# Side-chain swaps in a nanobody against a TorD/DmsD chaperone

The target is a TorD/DmsD family molecular chaperone from Hippea.

Target sequence: MDRPNTSPSFLAGRRAFSLDVKGLSVALGLCADLLFYPDEDIRQDLKNLFGLVNISTEEVEGLLEGLSLEDLQAHYIALFDVNRESIQCVPYESWWQKGRLMGDVAIELKDFYRSCGFDFNEDEFKMPADHVSLQIAFICRLLDEGMVDEACFMINKHTDWIGRLYSCVEQRSKIYGKLLRITLDLINDIKEGELCRRES

Starting nanobody, numbered sequentially along the chain: QVQLQESGGGLVQPGGSLRLSCAASGTDYPILNMGWYRQAPGKERELVASIINRDYGFYAESVEGRFTISRDNVKNTLYLQMNSLKPEDTAMYYCRDKFRLSWGQGTQVTVSS

A model of the two together, with the target as the first chain:
């Protein structure tokens, strides 16, 4: 009889969620939105995500208990905003690759998005091309458009750093740690599924 | 800058139907998370429906089964098909692009005998 084990070989190949590709993509899209600055109440979006991935929606109230929107906004800024002296966890891939913002990774991603037919205009977006929310949103959109090879490239090449972001965030934020945990599990489920076969 | 333009509102009898449209102008970068909100006089703005991809919508309980959200990714246009309209659906309806923190100007829907 199988029992819980911290060995990587015990957990290899296991799926976190019972979702088809469309469900995984939609859940990932909800994560992208929830990892963006919360300018409105996020309770319903959290309930939609948790319902879709079969996590009790009662947990949403536990994650948000006692926080006003203003409290959540202040928490988000303190955690993620690179323009604050108190930034804790940098939400940009270029930082985790090269130790600086707006590096070669951001340029590479911008060029990749354009090669996929998505005209990226920094003046109209509130975030650079290598922000975690934008990367996840692009993966979701590529899957929705049937651009599987491009989605798998993004997953294989540009999401490893998110695990390091998660390690930073989980020590400091229950809600954003939970969201990044779900995000990583969704990415792994897509990566290990038929669409993103390792021999691709 | 991205601008959102709602249309399709109007006066309709209870039980009738309307289709709202929200056209995004400016960049043709794909908009991921959009939604329809409504605000009746003296009430707070409330979410009606949201959509993540071309056809996977989430709905407020008060409209589920009656309203359908959809989008055309080629035209960057969001739609709200409203059937079986009730007087309590009377409100100004707004579309929103959550990723760009953008709102439209609104279109009035009035349901009355």
């Amino acid at each position: 009889m199988d029992r819980p084990n911290t060995s990587p070989s015990f957990l290899a190949g296991r799926r976190a969620f019972s979702l088809d590709v469309k469900g995984l993509s939609v859940a990932l899209g909800l994560c992208a939105d929830l990892l963006f600055y919360p300018d409105e109440d996020i309770r319903q979006d959290l309930k939609n995500l948790f319902g879709l991935v079969n996590i009790s929606t009662e947990e949403v109230e536990g994650l948000l208990e006692g926080l006003s929107l203003e409290d959540l906004q202040a928490h988000y800024i303190a955690l993620f905003d690179v323009n604050r002296e108190s930034i804790q966890c940098v939400p940009y891939e270029s930082w985790w690759q090269k130790g600086r913002l707006m590096g070669d990774v951001a340029i590479e991603l911008k060029d990749f998005y354009r090669s996929c037919g998505f005209d990226f205009n920094e003046d109209e977006f509130k975030m650079p091309a290598d922000h975690v929310s934008l990367q996840i949103a692009f993966i979701c959109r590529l899957l929705d458009e049937g651009m599987v090879d491009e989605a798998c490239f993004m997953i294989n090449k540009h999401t490893d750093w998110i695990g390091r972001l998660y390690s930073c965030v989980e020590q400091r934020s229950k809600i954003y740690g939970k969201l990044l945990r779900i995000t990583l599990d969704l990415i792994n489920d897509i990566k290990e599924g038929e669409l993103c076969r390792r021999e691709s | 800058q991205v601008q959102l333009q709602e249309s399709g509102g109007g006066l309709v009898q209870p039980g009738g139907s309307l289709r709202l449209s929200c056209a995004a102008s400016g960049t043709d970068y794909p908009i991921l998370n959009m939604g329809w909100y409504r605000q009746a006089p003296g009430k707070e703005r409330e979410l009606v429906a949201s959509i993540i991809n071309r056809d996977y919508g989430f709905y407020a309980e008060s409209v589920e089964g009656r309203f359908t959200i959809s989008r055309d990714n080629v035209k960057n246009t969001l739609y709200l098909q409203m059937n079986s309209l009730k007087p309590e659906d009377t409100a100004m309806y707004y579309c929103r692009d959550k990723f760009r923190l953008s709102w439209g100007q609104g279109t009035q829907v009035t349901v009355s005998s």

All structures and outcomes here are computed, and none is confirmed by experiment.

## The CDR loops

The first trial changes the binder's leucine 32 to glycine, asparagine 53 to tyrosine, arginine 96 to asparagine and phenylalanine 99 to leucine. On the target, Leu32 touches Ala137 and Cys140, Asn53 meets Asp144, Arg96 pairs with Asp39, and Phe99 contacts Ala32, Met127, Ser133 and Ala137. Introduced together, the swaps produce a large predicted loss in binding. No reliable pose emerges, so the cause stays open.

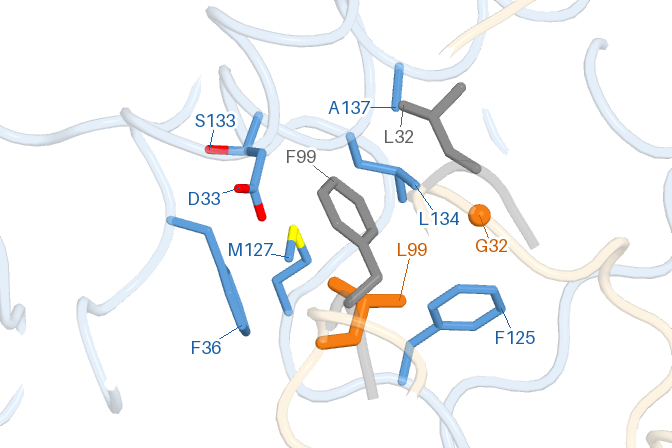
Phenylalanine 99 to leucine and leucine 32 to glycine, overlaid on the earlier pose, with old side chains gray, new ones orange and target residues, including Phe36 and Ala137, blue. Dashes in these pictures mark polar contacts in a single prediction; some don't hold up in repeat predictions, and the text doesn't count them.

The next trial pairs phenylalanine 99 to leucine with arginine 54 to glutamate, in CDR2, where the arginine forms salt bridges with the target's Asp144 and Glu145. Predicted binding improves, and this becomes the working design. Leu99 settles against the target's Phe36 and Phe125, which may suit a flexible hydrophobic side chain. Glu54 keeps a backbone hydrogen bond to Asp144 but puts like charges together, so its contacts do not explain the gain.

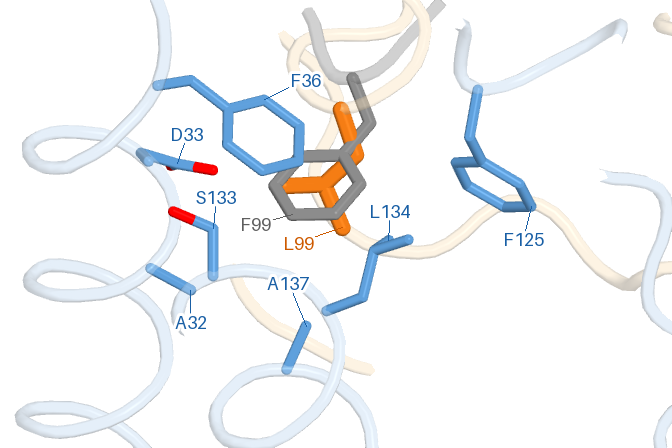
Phenylalanine 99 to leucine, with target Phe36, Phe125 and Ala137.

Now the binder's isoleucine 31 goes to leucine, asparagine 53 to valine and arginine 96 to histidine. Ile31 grazes the target's Arg141, Asn53 hydrogen-bonds to Ser25 and the Cys140 backbone, and Arg96 bridges to Asp39. The swaps yield a binder predicted to grip more firmly, and all are carried forward. Leu31 makes a backbone hydrogen bond to Arg141, Val53 rests on Lys22, Val26 and Asp144, and His96 hydrogen-bonds to Asp39. Added nonpolar contact may help, though the credit cannot be divided.

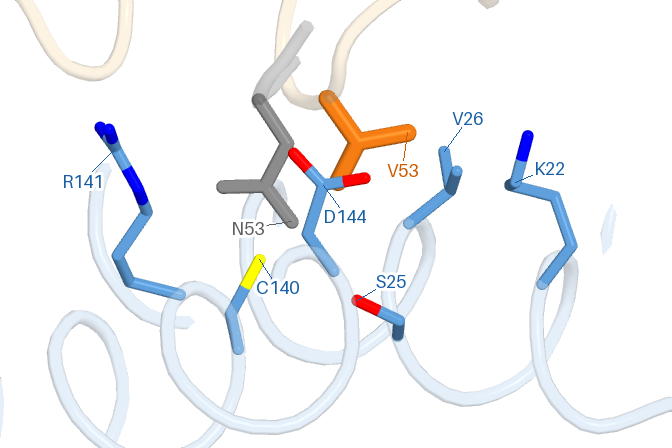
Asparagine 53 to valine, with target Lys22, Ser25, Val26 and Asp144.

## The helix at Val26 and the loop before Glu124

The binder's Ile52 lies on the target's Val26, Gly29 and Leu30, while its Arg100 pairs with Glu124 and touches Phe125. With isoleucine 52 changed to arginine and arginine 100 to lysine, binding would probably be severely compromised. The complex cannot be placed reliably, but burying a charge on that nonpolar helix face is a plausible cost.

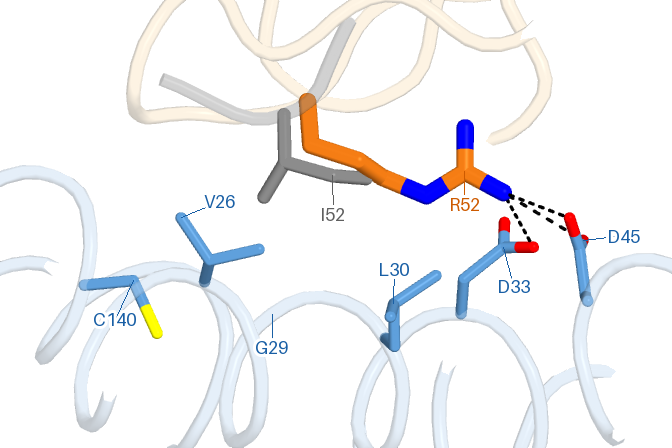
Isoleucine 52 to arginine, with target Val26, Gly29 and Leu30.

Under evaluation next are valine 53 to alanine, phenylalanine 58 to glutamine and arginine 100 to tyrosine. Beside Val53, the binder's Phe58 covers the target's Val26, Leu30 and Asn48. The result is a far looser binder in the prediction, with no dependable pose. Both CDR2 swaps remove hydrophobic surface near Val26, which may be responsible.

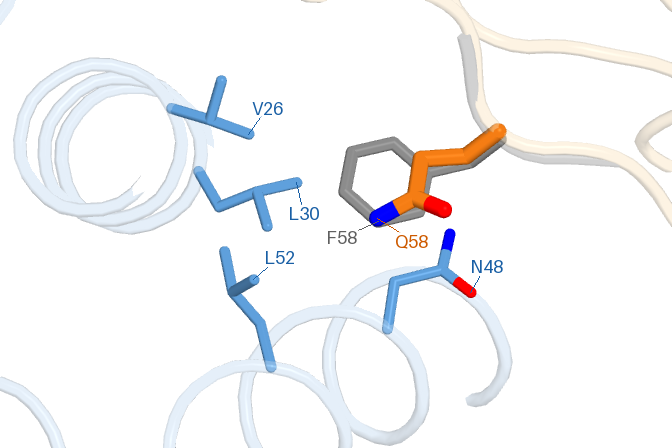
Phenylalanine 58 to glutamine, overlaid on the earlier pose, with target Val26, Leu30 and Asn48.

In CDR1, threonine 27 to glycine accompanies leucine 31 to asparagine. The old residues hydrogen-bond to the target's Glu124 and Arg141, respectively. Predicted binding is essentially unchanged, and the working design stays. Both bonds fade while the binder's Tyr29 gains contact with the target's Phe138, perhaps in compensation.

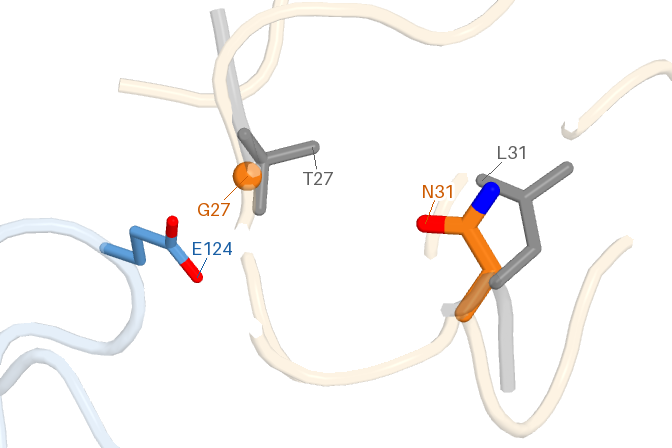
Threonine 27 to glycine and leucine 31 to asparagine, with target Glu124.

The following trial takes leucine 31 to isoleucine, asparagine 33 to phenylalanine, valine 53 to glycine and phenylalanine 58 to isoleucine. The binder's Asn33 hydrogen-bonds to the target's Asp33 and Gly29 backbone, between the Arg141 and Val26 sites the others occupy. Together they produce a steep loss in modelled binding. Phe33 finds Gly29, Ala137 and Cys140 but cannot replace those bonds. Ile31 loses steady contact, and Gly53 and Ile58 both leave Val26, so the damage is probably shared.

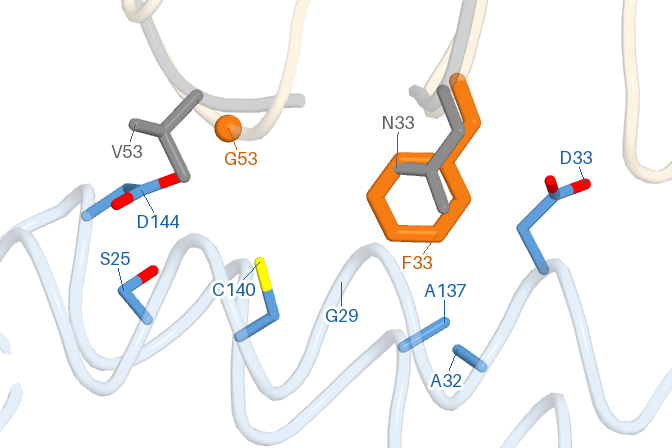
Asparagine 33 to phenylalanine and valine 53 to glycine, with target Gly29, Asp33, Cys140 and Asp144.

Next come aspartate 28 to serine, proline 30 to asparagine, glycine 57 to alanine and arginine 100 to serine. The binder's Asp28 and Gly57 have no steady partners, Pro30 touches the target's Phe118 and Arg141, and Arg100 still pairs with Glu124. Computed binding improves, making this the working design. Ser28 hydrogen-bonds to Glu124 and the backbones of Asp119 and Asn121, and Asn30 adds a backbone bond to Arg141. Ala57 makes no lasting contact, and Ser100 gives up the salt bridge. A small neutral side chain at 28 probably fits this acidic loop better than aspartate, although its effect is not isolated.

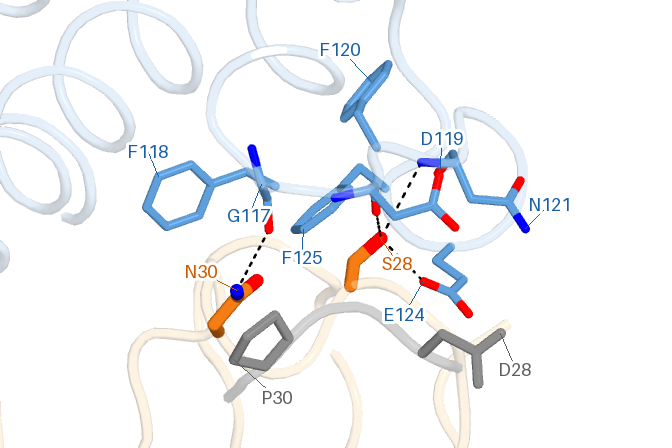
Aspartate 28 to serine and proline 30 to asparagine, with the old binder overlaid on the new pose beside target Phe118, Asp119, Asn121 and Glu124.

## The acidic rim

The binder's Gly26 and Glu54 only brush the target's Glu124 and Asp144, respectively. Glycine 26 to lysine with glutamate 54 to glycine yields a binder expected to grip about as firmly, and neither swap is kept. Lys26 leans on Glu124 without a salt bridge, and Gly54 remains marginal. The pose shifts, trading some CDR1 contacts for others, which may even out.

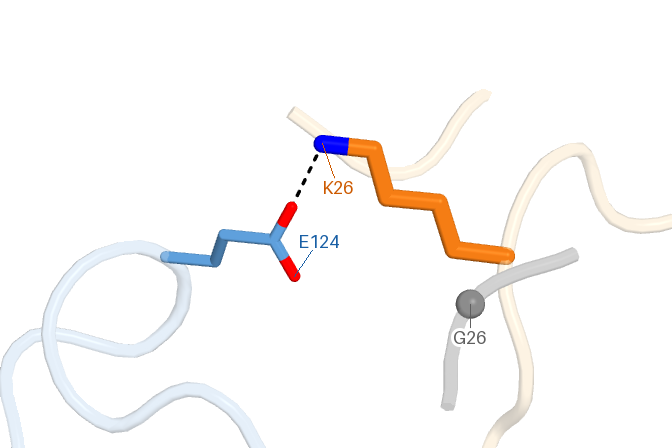
Glycine 26 to lysine, with target Glu124.

## The helical face and the Phe36 loop

The binder's Val53 now touches the target's Lys22 and Asp144, and Leu101, in CDR3, lies along Phe36, Tyr37 and Asp39. Changing valine 53 to proline and leucine 101 to glycine would probably compromise binding badly. No trustworthy pose results. Proline could distort CDR2, while glycine removes the side chain covering that target loop.

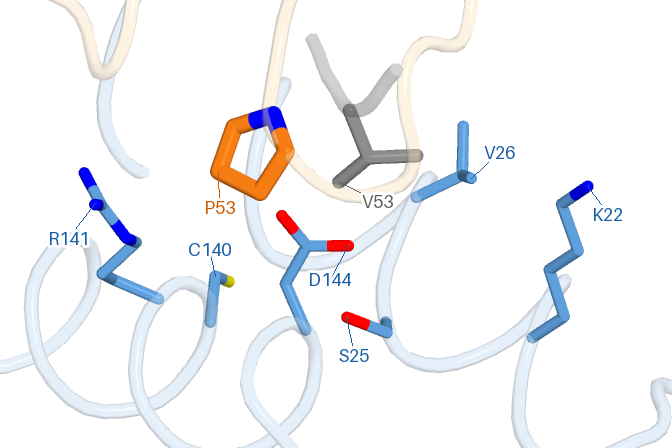
Valine 53 to proline, with target Lys22, Val26 and Asp144.

Another trial combines phenylalanine 58 to glutamine, at the target's Val26 and Leu30, with leucine 101 to isoleucine, at Phe36. This binder is predicted to be much looser. Ile101 keeps the leucine's partners, whereas Gln58 hydrogen-bonds to Asn48 and abandons Val26 and Leu30. The missing ring is the likelier cause, though the binder's Ser28 also loses its bonds to Glu124.

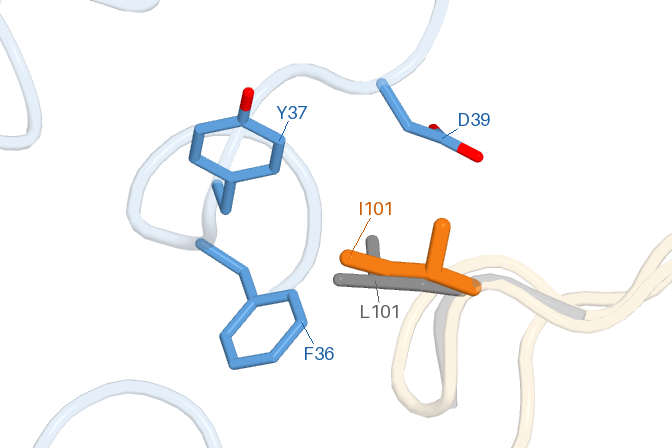
Leucine 101 to isoleucine, with target Phe36, Tyr37 and Asp39.

The swaps that follow are tyrosine 56 to isoleucine, phenylalanine 58 to leucine and leucine 99 to isoleucine. Both aromatics touch the target's Val26, and Leu99 meets Phe36 and Phe125. Predicted binding is greatly weakened, without a credible pose. All the replacements are hydrophobic, suggesting that shape matters too.

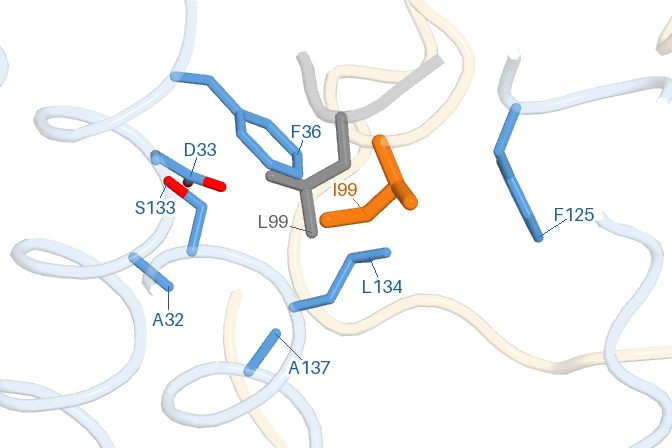
Leucine 99 to isoleucine, with target Phe36 and Phe125.

Phenylalanine 58 to leucine is then paired with serine 28 to asparagine, altering both the ring over the target's Val26 and the serine bonded to its Asp119, Asn121 and Glu124. The pair produces a large computed loss in binding. Leu58 retains only Asn48, Asn28 merely skims Asp119, and several hydrogen bonds to Arg141 disappear. Loosening both sites may unsettle the interface between them.

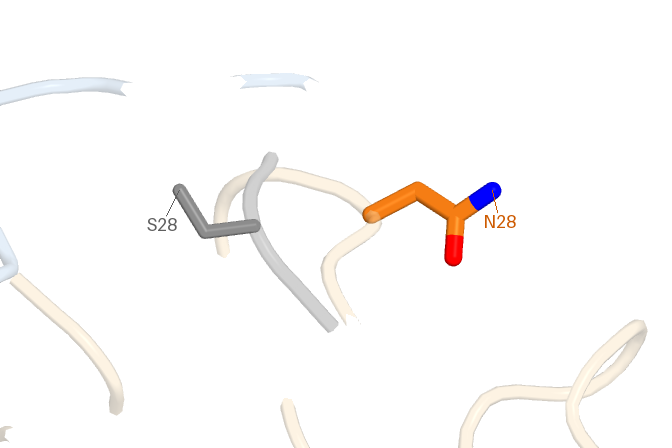
Serine 28 to asparagine, with the old binder overlaid on the new pose and no target residue near enough to draw.

A further trial makes serine 28 to proline, isoleucine 52 to alanine, lysine 98 to valine and leucine 101 to isoleucine. Alongside the contacts already described for the others, the binder's Lys98 touches the target's Asp33 and forms a salt bridge with Asp45. Modelled binding deteriorates sharply, and no pose is convincing. Lost hydrogen bonding, hydrophobic bulk and charge pairing could each contribute.

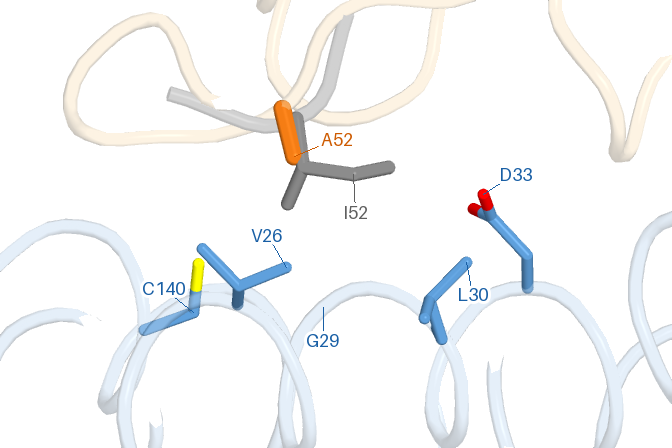
Isoleucine 52 to alanine, overlaid on the earlier pose, with target Val26, Gly29 and Leu30.

## Around Phe125 and Arg141

Here leucine 32 goes to phenylalanine, serine 50 to arginine, tyrosine 56 to aspartate and leucine 99 to phenylalanine. Both binder leucines touch the target's Phe125, Ser50 grazes Asn48, and Tyr56 covers Val26. The swaps yield a binder predicted to grip less firmly. Yet Arg50 bridges to Glu40 and Asp45, Asp56 bridges to Lys22, and Phe99 broadens its contacts. Phe32 reaches Ala137 but leaves Phe125, and the binder's Leu31 slips off Phe118 and Phe125. That disturbance of CDR1 may outweigh the new charge pairs.

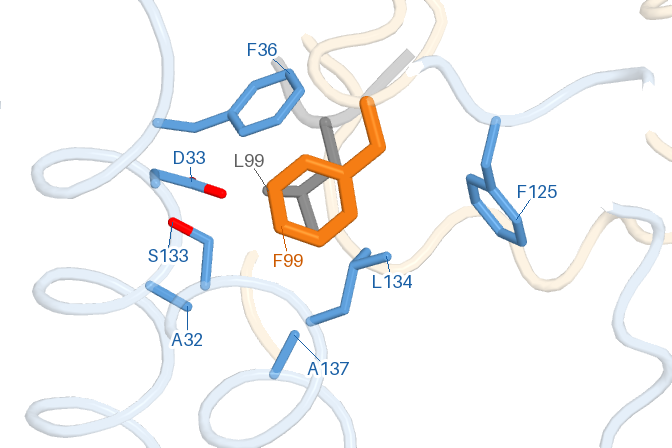
Leucine 99 to phenylalanine, with target Ala32, Phe36, Phe125 and Ala137.

In another trial, tyrosine 29 goes to phenylalanine, asparagine 30 to glycine, leucine 31 to isoleucine and valine 53 to asparagine. The binder's Tyr29 has no steady partner, Asn30 and Leu31 engage the target's Phe118 and Arg141, Leu31 also reaches Phe125 and Phe138, and Val53 touches Lys22 and Asp144. Binding would probably be compromised. Phe29 takes over the aromatic cluster and Asn53 bonds to Ser25, but Gly30 and Ile31 largely disengage. Lost backbone bonds from positions 30 and 32 to Arg141 may explain the decline.

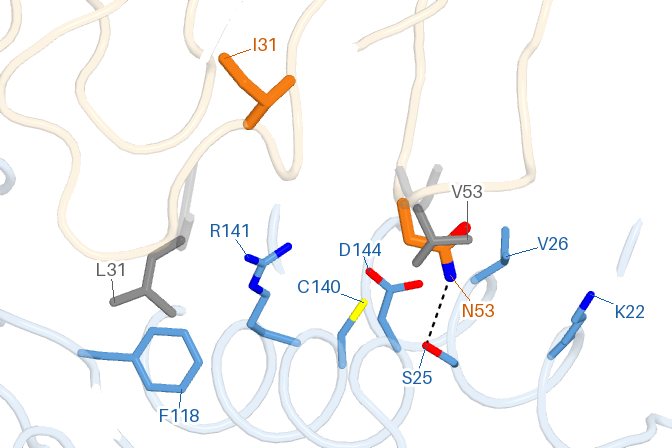
Valine 53 to asparagine and leucine 31 to isoleucine, with target Ser25, Phe118, Arg141 and Asp144.

## What the target wants

The best design is the working design that gained Ser28, predicted to bind far better than the start. It carries Ser28, Asn30, Leu31, Val53, Glu54, Ala57, His96, Leu99 and Ser100.

Final sequence: QVQLQESGGGLVQPGGSLRLSCAASGTSYNLLNMGWYRQAPGKERELVASIIVEDYAFYAESVEGRFTISRDNVKNTLYLQMNSLKPEDTAMYYCHDKLSLSWGQGTQVTVSS

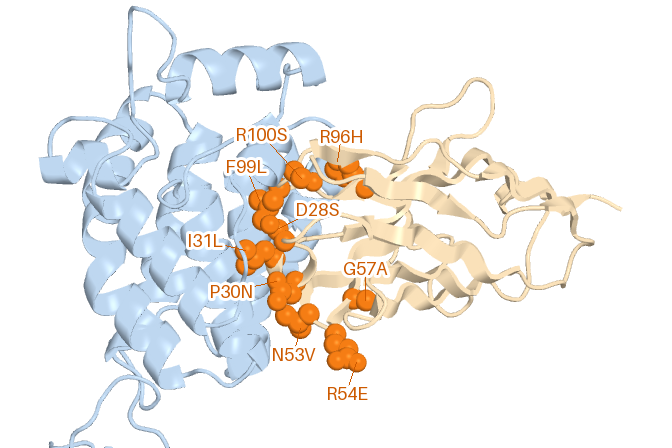
The final complex, with the target pale blue, the binder pale orange and changed side chains as orange spheres.

Because swaps came in groups, individual preferences remain inferences. On the target's Val26 and Leu30, the predictions favor the binder's hydrophobic Ile52 and aromatic Phe58, flanked by Val53 and Tyr56. Every variant lacking Phe58 fares far worse. In CDR1, they favor a small polar Ser28 against the acidic loop, leucines at 31 and 32 against Phe125, backbone hydrogen bonds to Arg141, and a polar Asn33 facing the target's Asp33. In CDR3, they favor leucines at 99 and 101 beside Phe36, a hydrogen-bonding His96 at Asp39 and a positive Lys98 at Asp45.

The binder's positions 26 and 54 appear more tolerant. The predictions argue against burying charge at 52, shrinking the hydrophobic anchors, or adding salt bridges at the expense of the fit of CDR1.